User: The target is a Virulence factor domain-containing protein from Actinomycetes.

Target sequence: MSPRETGPQLSVIWWQDLPAQVVARDAARSARAELHPRFQRAIDRAAMGGGLAGADEYMEHWRTVTRPCGPDLDAEVAAEVAALEQAHPKERVEEIVRAVRDAREDTP

Starting binder: QSELEKLVRAFLRWFRQNLGRDPDLMRDLFKLFVRFVRRRYERMIESMSEAERRELEAYFEELMAAARRRVEELIREARERQ

Advisor: All structures and effects here are computed by a prediction model rather than measured.

User: I'm thinking about F33K for the binder. Worth it?

Advisor: Probably not; binding is predicted to fall sharply. F33, in the binder's second helix, rests against target M59, and with lysine the model cannot place the binder reliably. A charge is probably poorly tolerated beside that nonpolar side chain. The starting design remains the parent.

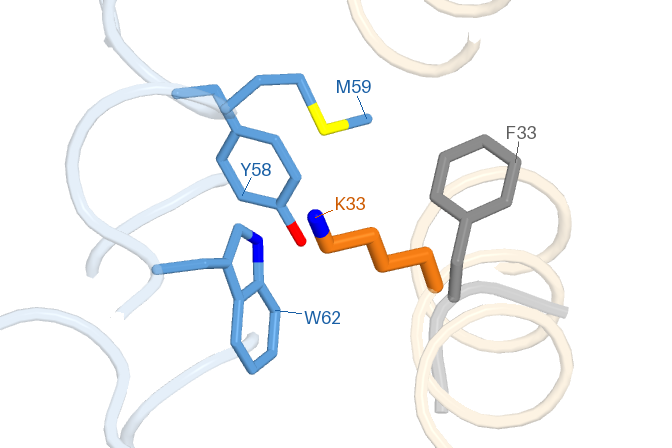
F33K near target Y58, M59 and W62, with the old side chain gray, the new one orange and target residues blue. Throughout, dashed lines are the polar contacts of just the one model drawn; the text goes by what most predictions agree on, which may be fewer bonds.

User: True or false: W14I, L29M, R35K and R40Y together would cost the binder some binding.

Advisor: False; predicted binding is retained. In the first helix, I14 gives up tryptophan's contact with target W62 and hydrogen bond to the M59 backbone, but lies against M59 and E60. M29 keeps leucine's partners, target I13 and W62. K35 loses the salt bridge to target E34, while Y40 keeps target M48 and adds L52. Losses and gains may cancel. The parent stays.

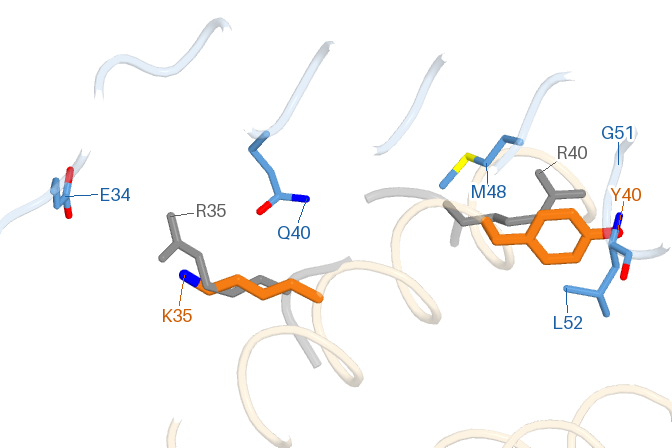
R40Y and R35K with target E34, M48 and L52.

User: Is the design with L25V and F36L a stronger binder than the parent, or a weaker one?

Advisor: A weaker one, as predicted. Binder L25 sits on S11, I13, V23 and T64 in the target's strands, which the shorter valine hardly reaches. Replacing the ring at binder 36 trades target A47 and Y58 for I43, D44 and W62. Either smaller side chain could fit less snugly, and neither is kept.

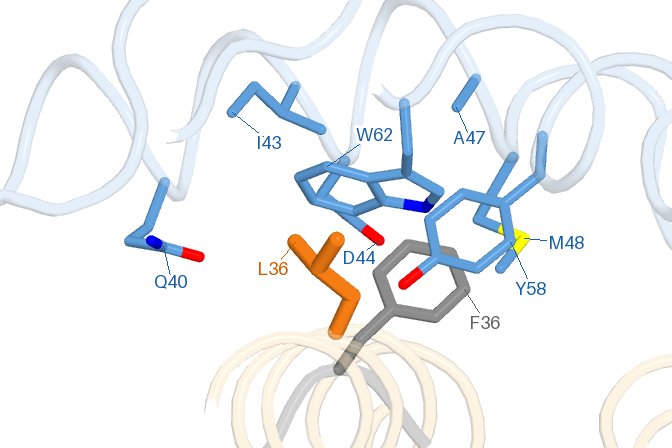
F36L with target I43, D44, A47, Y58 and W62.

User: Do A10Q, F11K, W14R and R35Q render the binder less effective?

Advisor: Yes, far less effective in the prediction, with no dependable bound structure. In the parent, A10 meets target A55, F11 and W14 cover target M59, and R35 pairs with target E34. Putting polar and charged groups on the first helix's nonpolar face is a likely cause, though no mutation can be singled out.

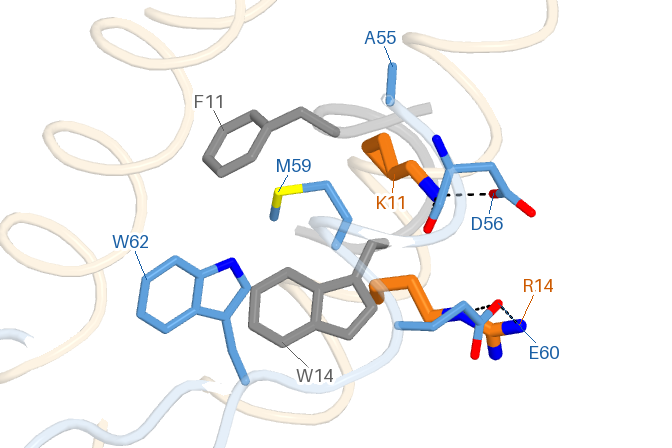
F11K and W14R with target A55, M59 and W62.

User: True or false: L29Y would outperform the parent.

Advisor: True, it is predicted to outperform it. Tyrosine keeps leucine's packing against target I13 and W62 and adds a hydrogen bond to T64. Binder W14 loses touch with target W62, and binder L25 with target S11, while binder D24 gains a salt bridge to target R25. A ring tipped with a hydroxyl seems to suit this nonpolar patch with a polar edge. This design becomes the parent.

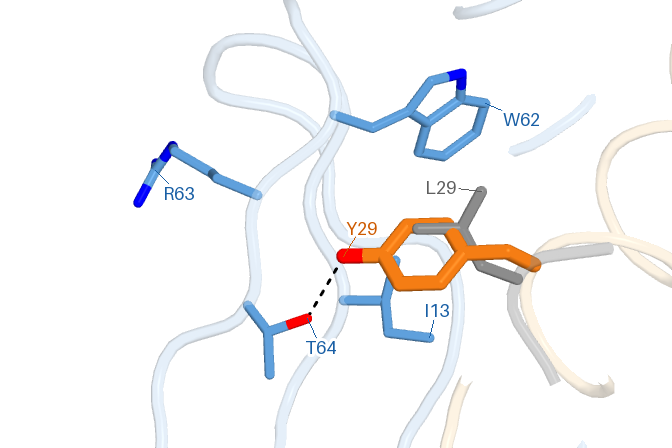
L29Y with target I13, W62, R63 and T64.

User: Does the design with K6A, R27A, D28A and F36Y show enhanced affinity over the parent?

Advisor: Yes, predicted affinity is enhanced. Y36 keeps phenylalanine's contacts with target D44, A47 and Y58 and adds M48. Binder K6 and R27 have no lasting partners; A6 now grazes target A55, and the backbone of A27 hydrogen-bonds to target R32. A28 gives up a salt bridge to that arginine, and binder D24 swaps its salt bridge for a hydrogen bond to target S30. Trimming long or charged side chains may let the binder settle closer, but the credit is shared. All four carry forward.

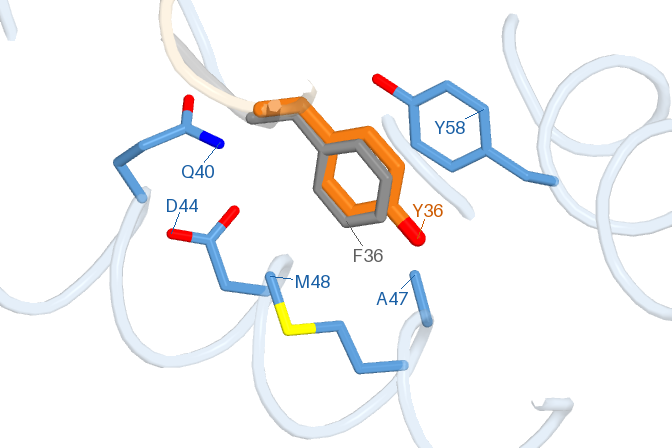
F36Y with target D44, A47, M48 and Y58.

User: What about D24N with Y29T? Worth it?

Advisor: Probably not; a large drop in binding is predicted, and the binder's placement becomes uncertain. In the parent, D24 lies by target R25 and hydrogen-bonds to S30, while Y29 covers target I13 and W62 and bonds to T64 and the R63 backbone. Threonine is probably too short for that job, and asparagine removes a negative charge beside an arginine.

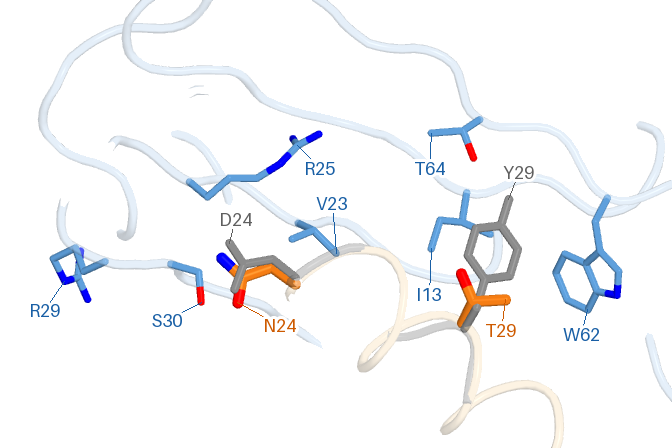
D24N and Y29T, laid onto the parent's pose, with target I13, R25, S30, W62 and T64.

User: True or false: D24E would cost the binder some binding.

Advisor: False; binding is expected to hold. Glutamate keeps the charge, the contact with target R25 and the hydrogen bond to S30, so the site appears to have room for its extra length. Binder L32 slips off target Q21 without evident cost. The parent keeps D24.

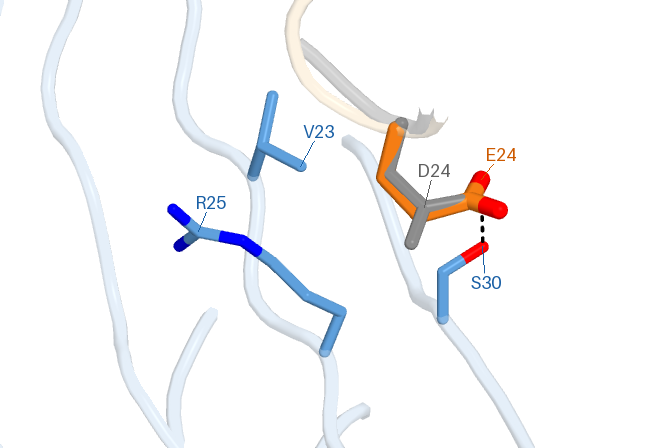
D24E with target V23, R25 and S30.

User: Is the design with K31S and R35G stronger than the parent, or weaker?

Advisor: Stronger, by prediction. Binder K31 and R35 each form a salt bridge with target E34, but K31 also sits near the like charge of target R32. Serine only brushes this area, and glycine has no steady partner. Binder A10 gains contact with target D56, while A27 loses its backbone bond. Relief of repulsion may outweigh the lost salt bridges, though neither mutation is tested alone. This is the new parent.

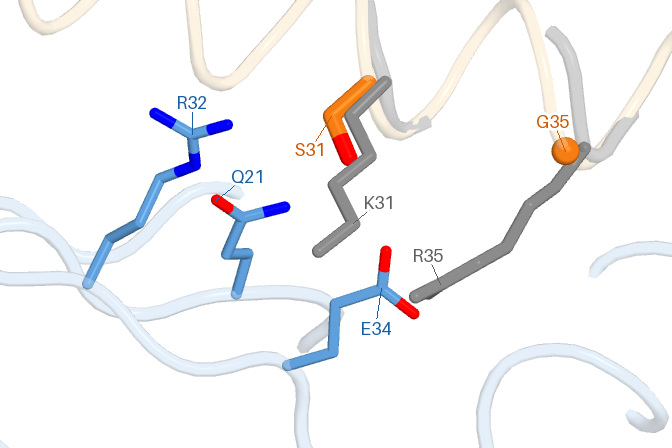
K31S and R35G with target Q21, R32 and E34.

User: Do L7N, D24S, L25V and L32M render the binder less effective?

Advisor: Yes, much less effective, according to the model. N7 still meets target A55, but binder A10 pulls away from it, and W14 loses its bond to the target M59 backbone. S24 drops target S30, V25 only skims the strands, and M32 keeps target I13, Q21 and W62 but loses A20 and E34. The fit seems to loosen along both helices.

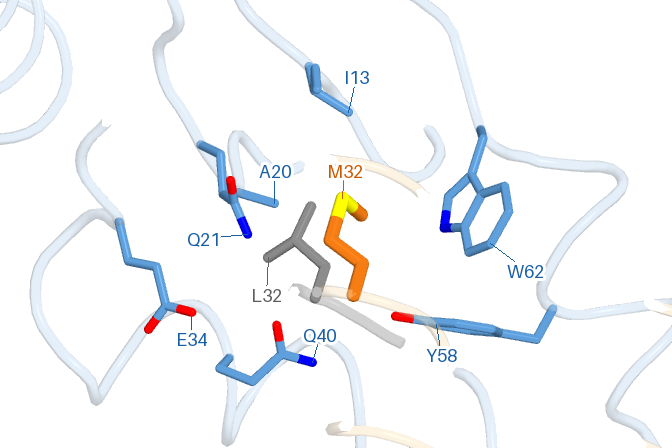
L32M with target I13, A20, Q21, E34 and W62.

User: True or false: a design with A10T, Y29F, L32R and Y36F would outperform the parent.

Advisor: False, it is predicted to underperform badly. T10 makes only glancing contact around target A55 and D56. F29 still packs but lacks the hydroxyl for hydrogen bonding, and F36 loses target D44 and A47. Arginine at binder 32 leaves leucine's seat on target I13 and W62 to hydrogen-bond with Q40 and Y58, probably a poor exchange for nonpolar packing.

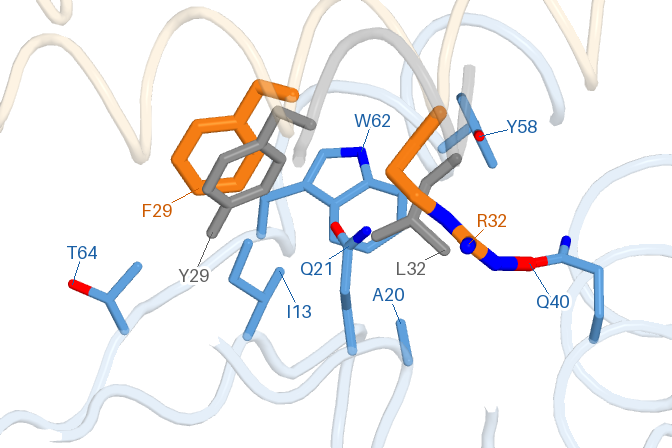
L32R and Y29F with target I13, Q40, Y58, W62 and T64.

User: Does the design with E3D, W14Y, L25P and Y29F show enhanced affinity?

Advisor: No, predicted affinity is greatly diminished, and no clear binding mode emerges. The mutations alter the parent's contacts with target G51 and L52 through E3, M59 and W62 through W14, and the strands through L25 and Y29. Proline could distort the second helix, but its share of the loss is unknown.

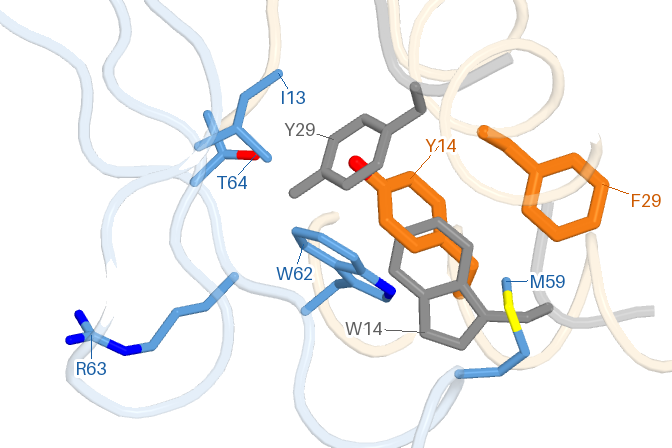
Y29F and W14Y with target I13, M59, W62, R63 and T64.

User: I'm thinking about D24E on the current parent. Worth it?

Advisor: Not for binding; no change is expected. Either acid lies against target R25 and hydrogen-bonds to S30, and the surrounding contacts hold. The parent is unchanged.

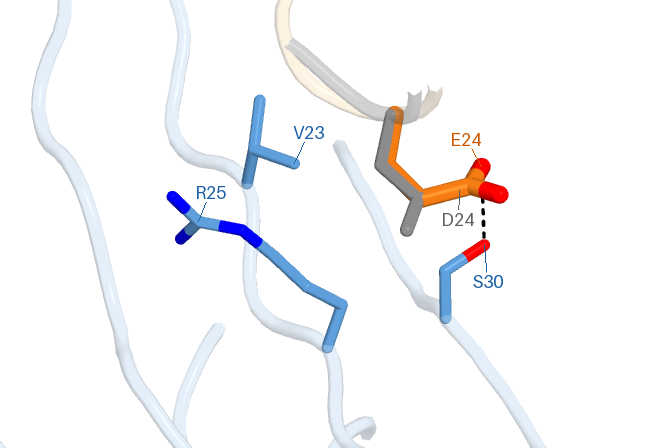
D24E beside target V23, R25 and S30.

User: True or false: E3Q, A6P, Y29L and Y36F would cost the binder some binding.

Advisor: True, a loss of binding is predicted. Q3 leaves target G51 and L52, while P6 settles on L52 but may strain the first helix. L29 keeps only target W62, and F36 loses target A47. Gains elsewhere, including binder R39's hydrogen bond to target Q40, apparently do not compensate.

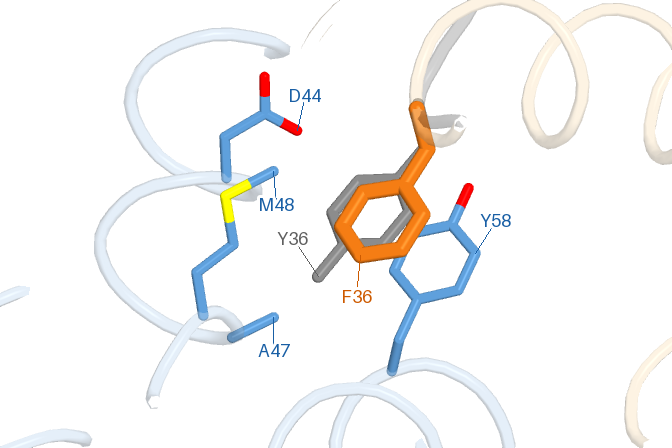
Y36F with target D44, A47, M48 and Y58.

User: Is D24E with E52G stronger than the parent, or weaker?

Advisor: Neither; it is modelled as binding equivalently. E24 again preserves the contacts with target R25 and S30. Binder position 52, in the third helix, has no steady contact with the target as either residue. Neither mutation is kept.

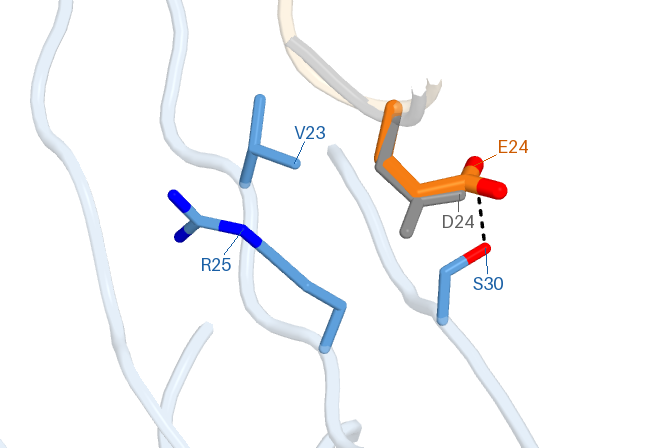
D24E next to target V23, R25 and S30.

User: Do D24N, L25F, Y29T and Y36L render the binder less effective?

Advisor: Yes, predicted binding is far weaker. N24 loses target S30, and F25 trades target V23 for I13. T29 retains only target W62, while L36 gives up target A47 and M48. Shrinking both tyrosines plausibly leaves gaps, though the other mutations may contribute.

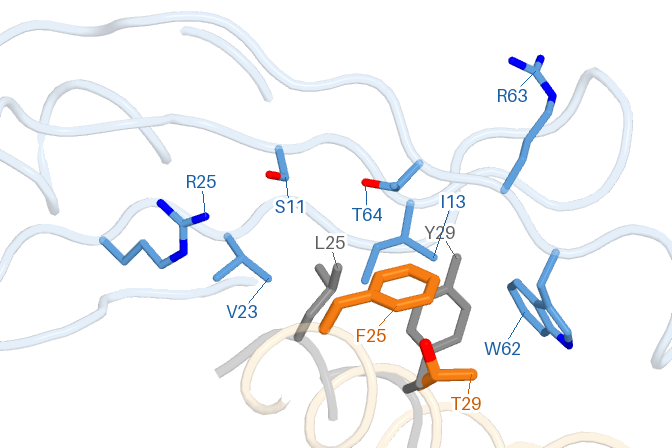
L25F and Y29T with target I13, V23, W62, R63 and T64.

User: True or false: Y29I would outperform the parent.

Advisor: False, it is predicted to underperform. Isoleucine still touches target I13 but loses W62 and the hydrogen bonds to T64 and the R63 backbone. Being nonpolar seems insufficient here; tyrosine's reach and hydroxyl probably both help.

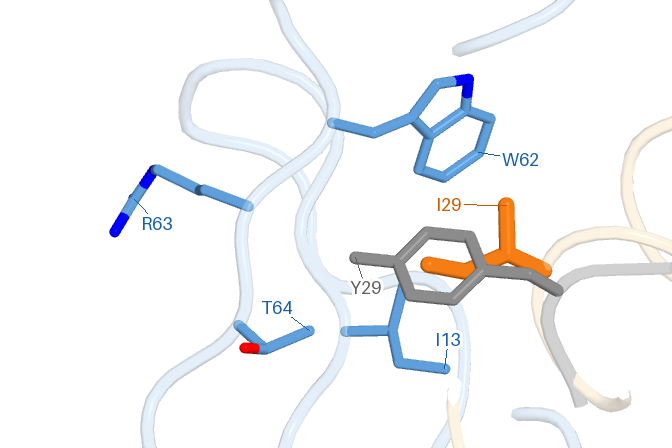
Y29I with target I13, W62, R63 and T64.

User: Which design is best overall, and what does this target want?

Advisor: The best carries K6A, R27A, D28A, L29Y, K31S, R35G and F36Y. It has a confidently modelled interface and is predicted to bind far better than the start.

Final binder: QSELEALVRAFLRWFRQNLGRDPDLMAAYFSLFVGYVRRRYERMIESMSEAERRELEAYFEELMAAARRRVEELIREARERQ

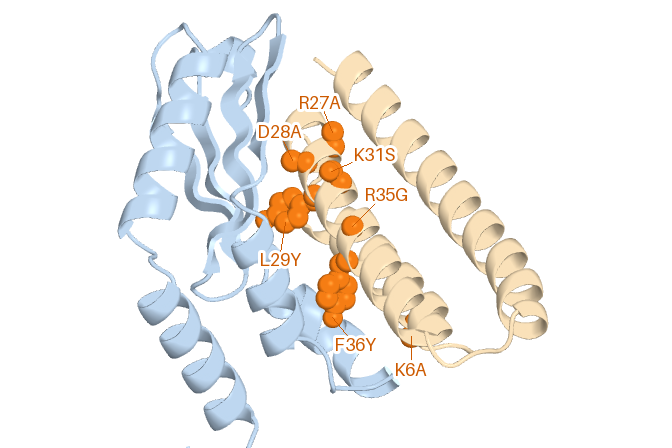
The final complex, with the target pale blue, the binder pale orange and side chains that differ from the start as orange spheres.

The predictions most clearly favor tyrosine at binder 29, packing on target I13 and W62 while hydrogen-bonding at R63 and T64. From combined mutations, they also favor leucines at binder 25 and 32 against the strands, and tyrosine at binder 36 against target D44, A47, M48 and Y58. On the first helix, nonpolar L7, A10, F11 and W14 cover target A55 and M59, although one design tolerates isoleucine at 14.

Around this core, either acid suits binder 24, and binder R13, D22 and R39 keep salt bridges to target D56, R25 and D44, their value untested. Small side chains are favored, in combination, at binder 6, 27, 28, 31 and 35, even at the expense of salt bridges.

The predictions argue against lysine at binder 33 and isoleucine in place of Y29. Less certainly, they discourage charges on the nonpolar face, a positive charge near target R32, smaller side chains at binder 25 or 36, and prolines in the binding helices.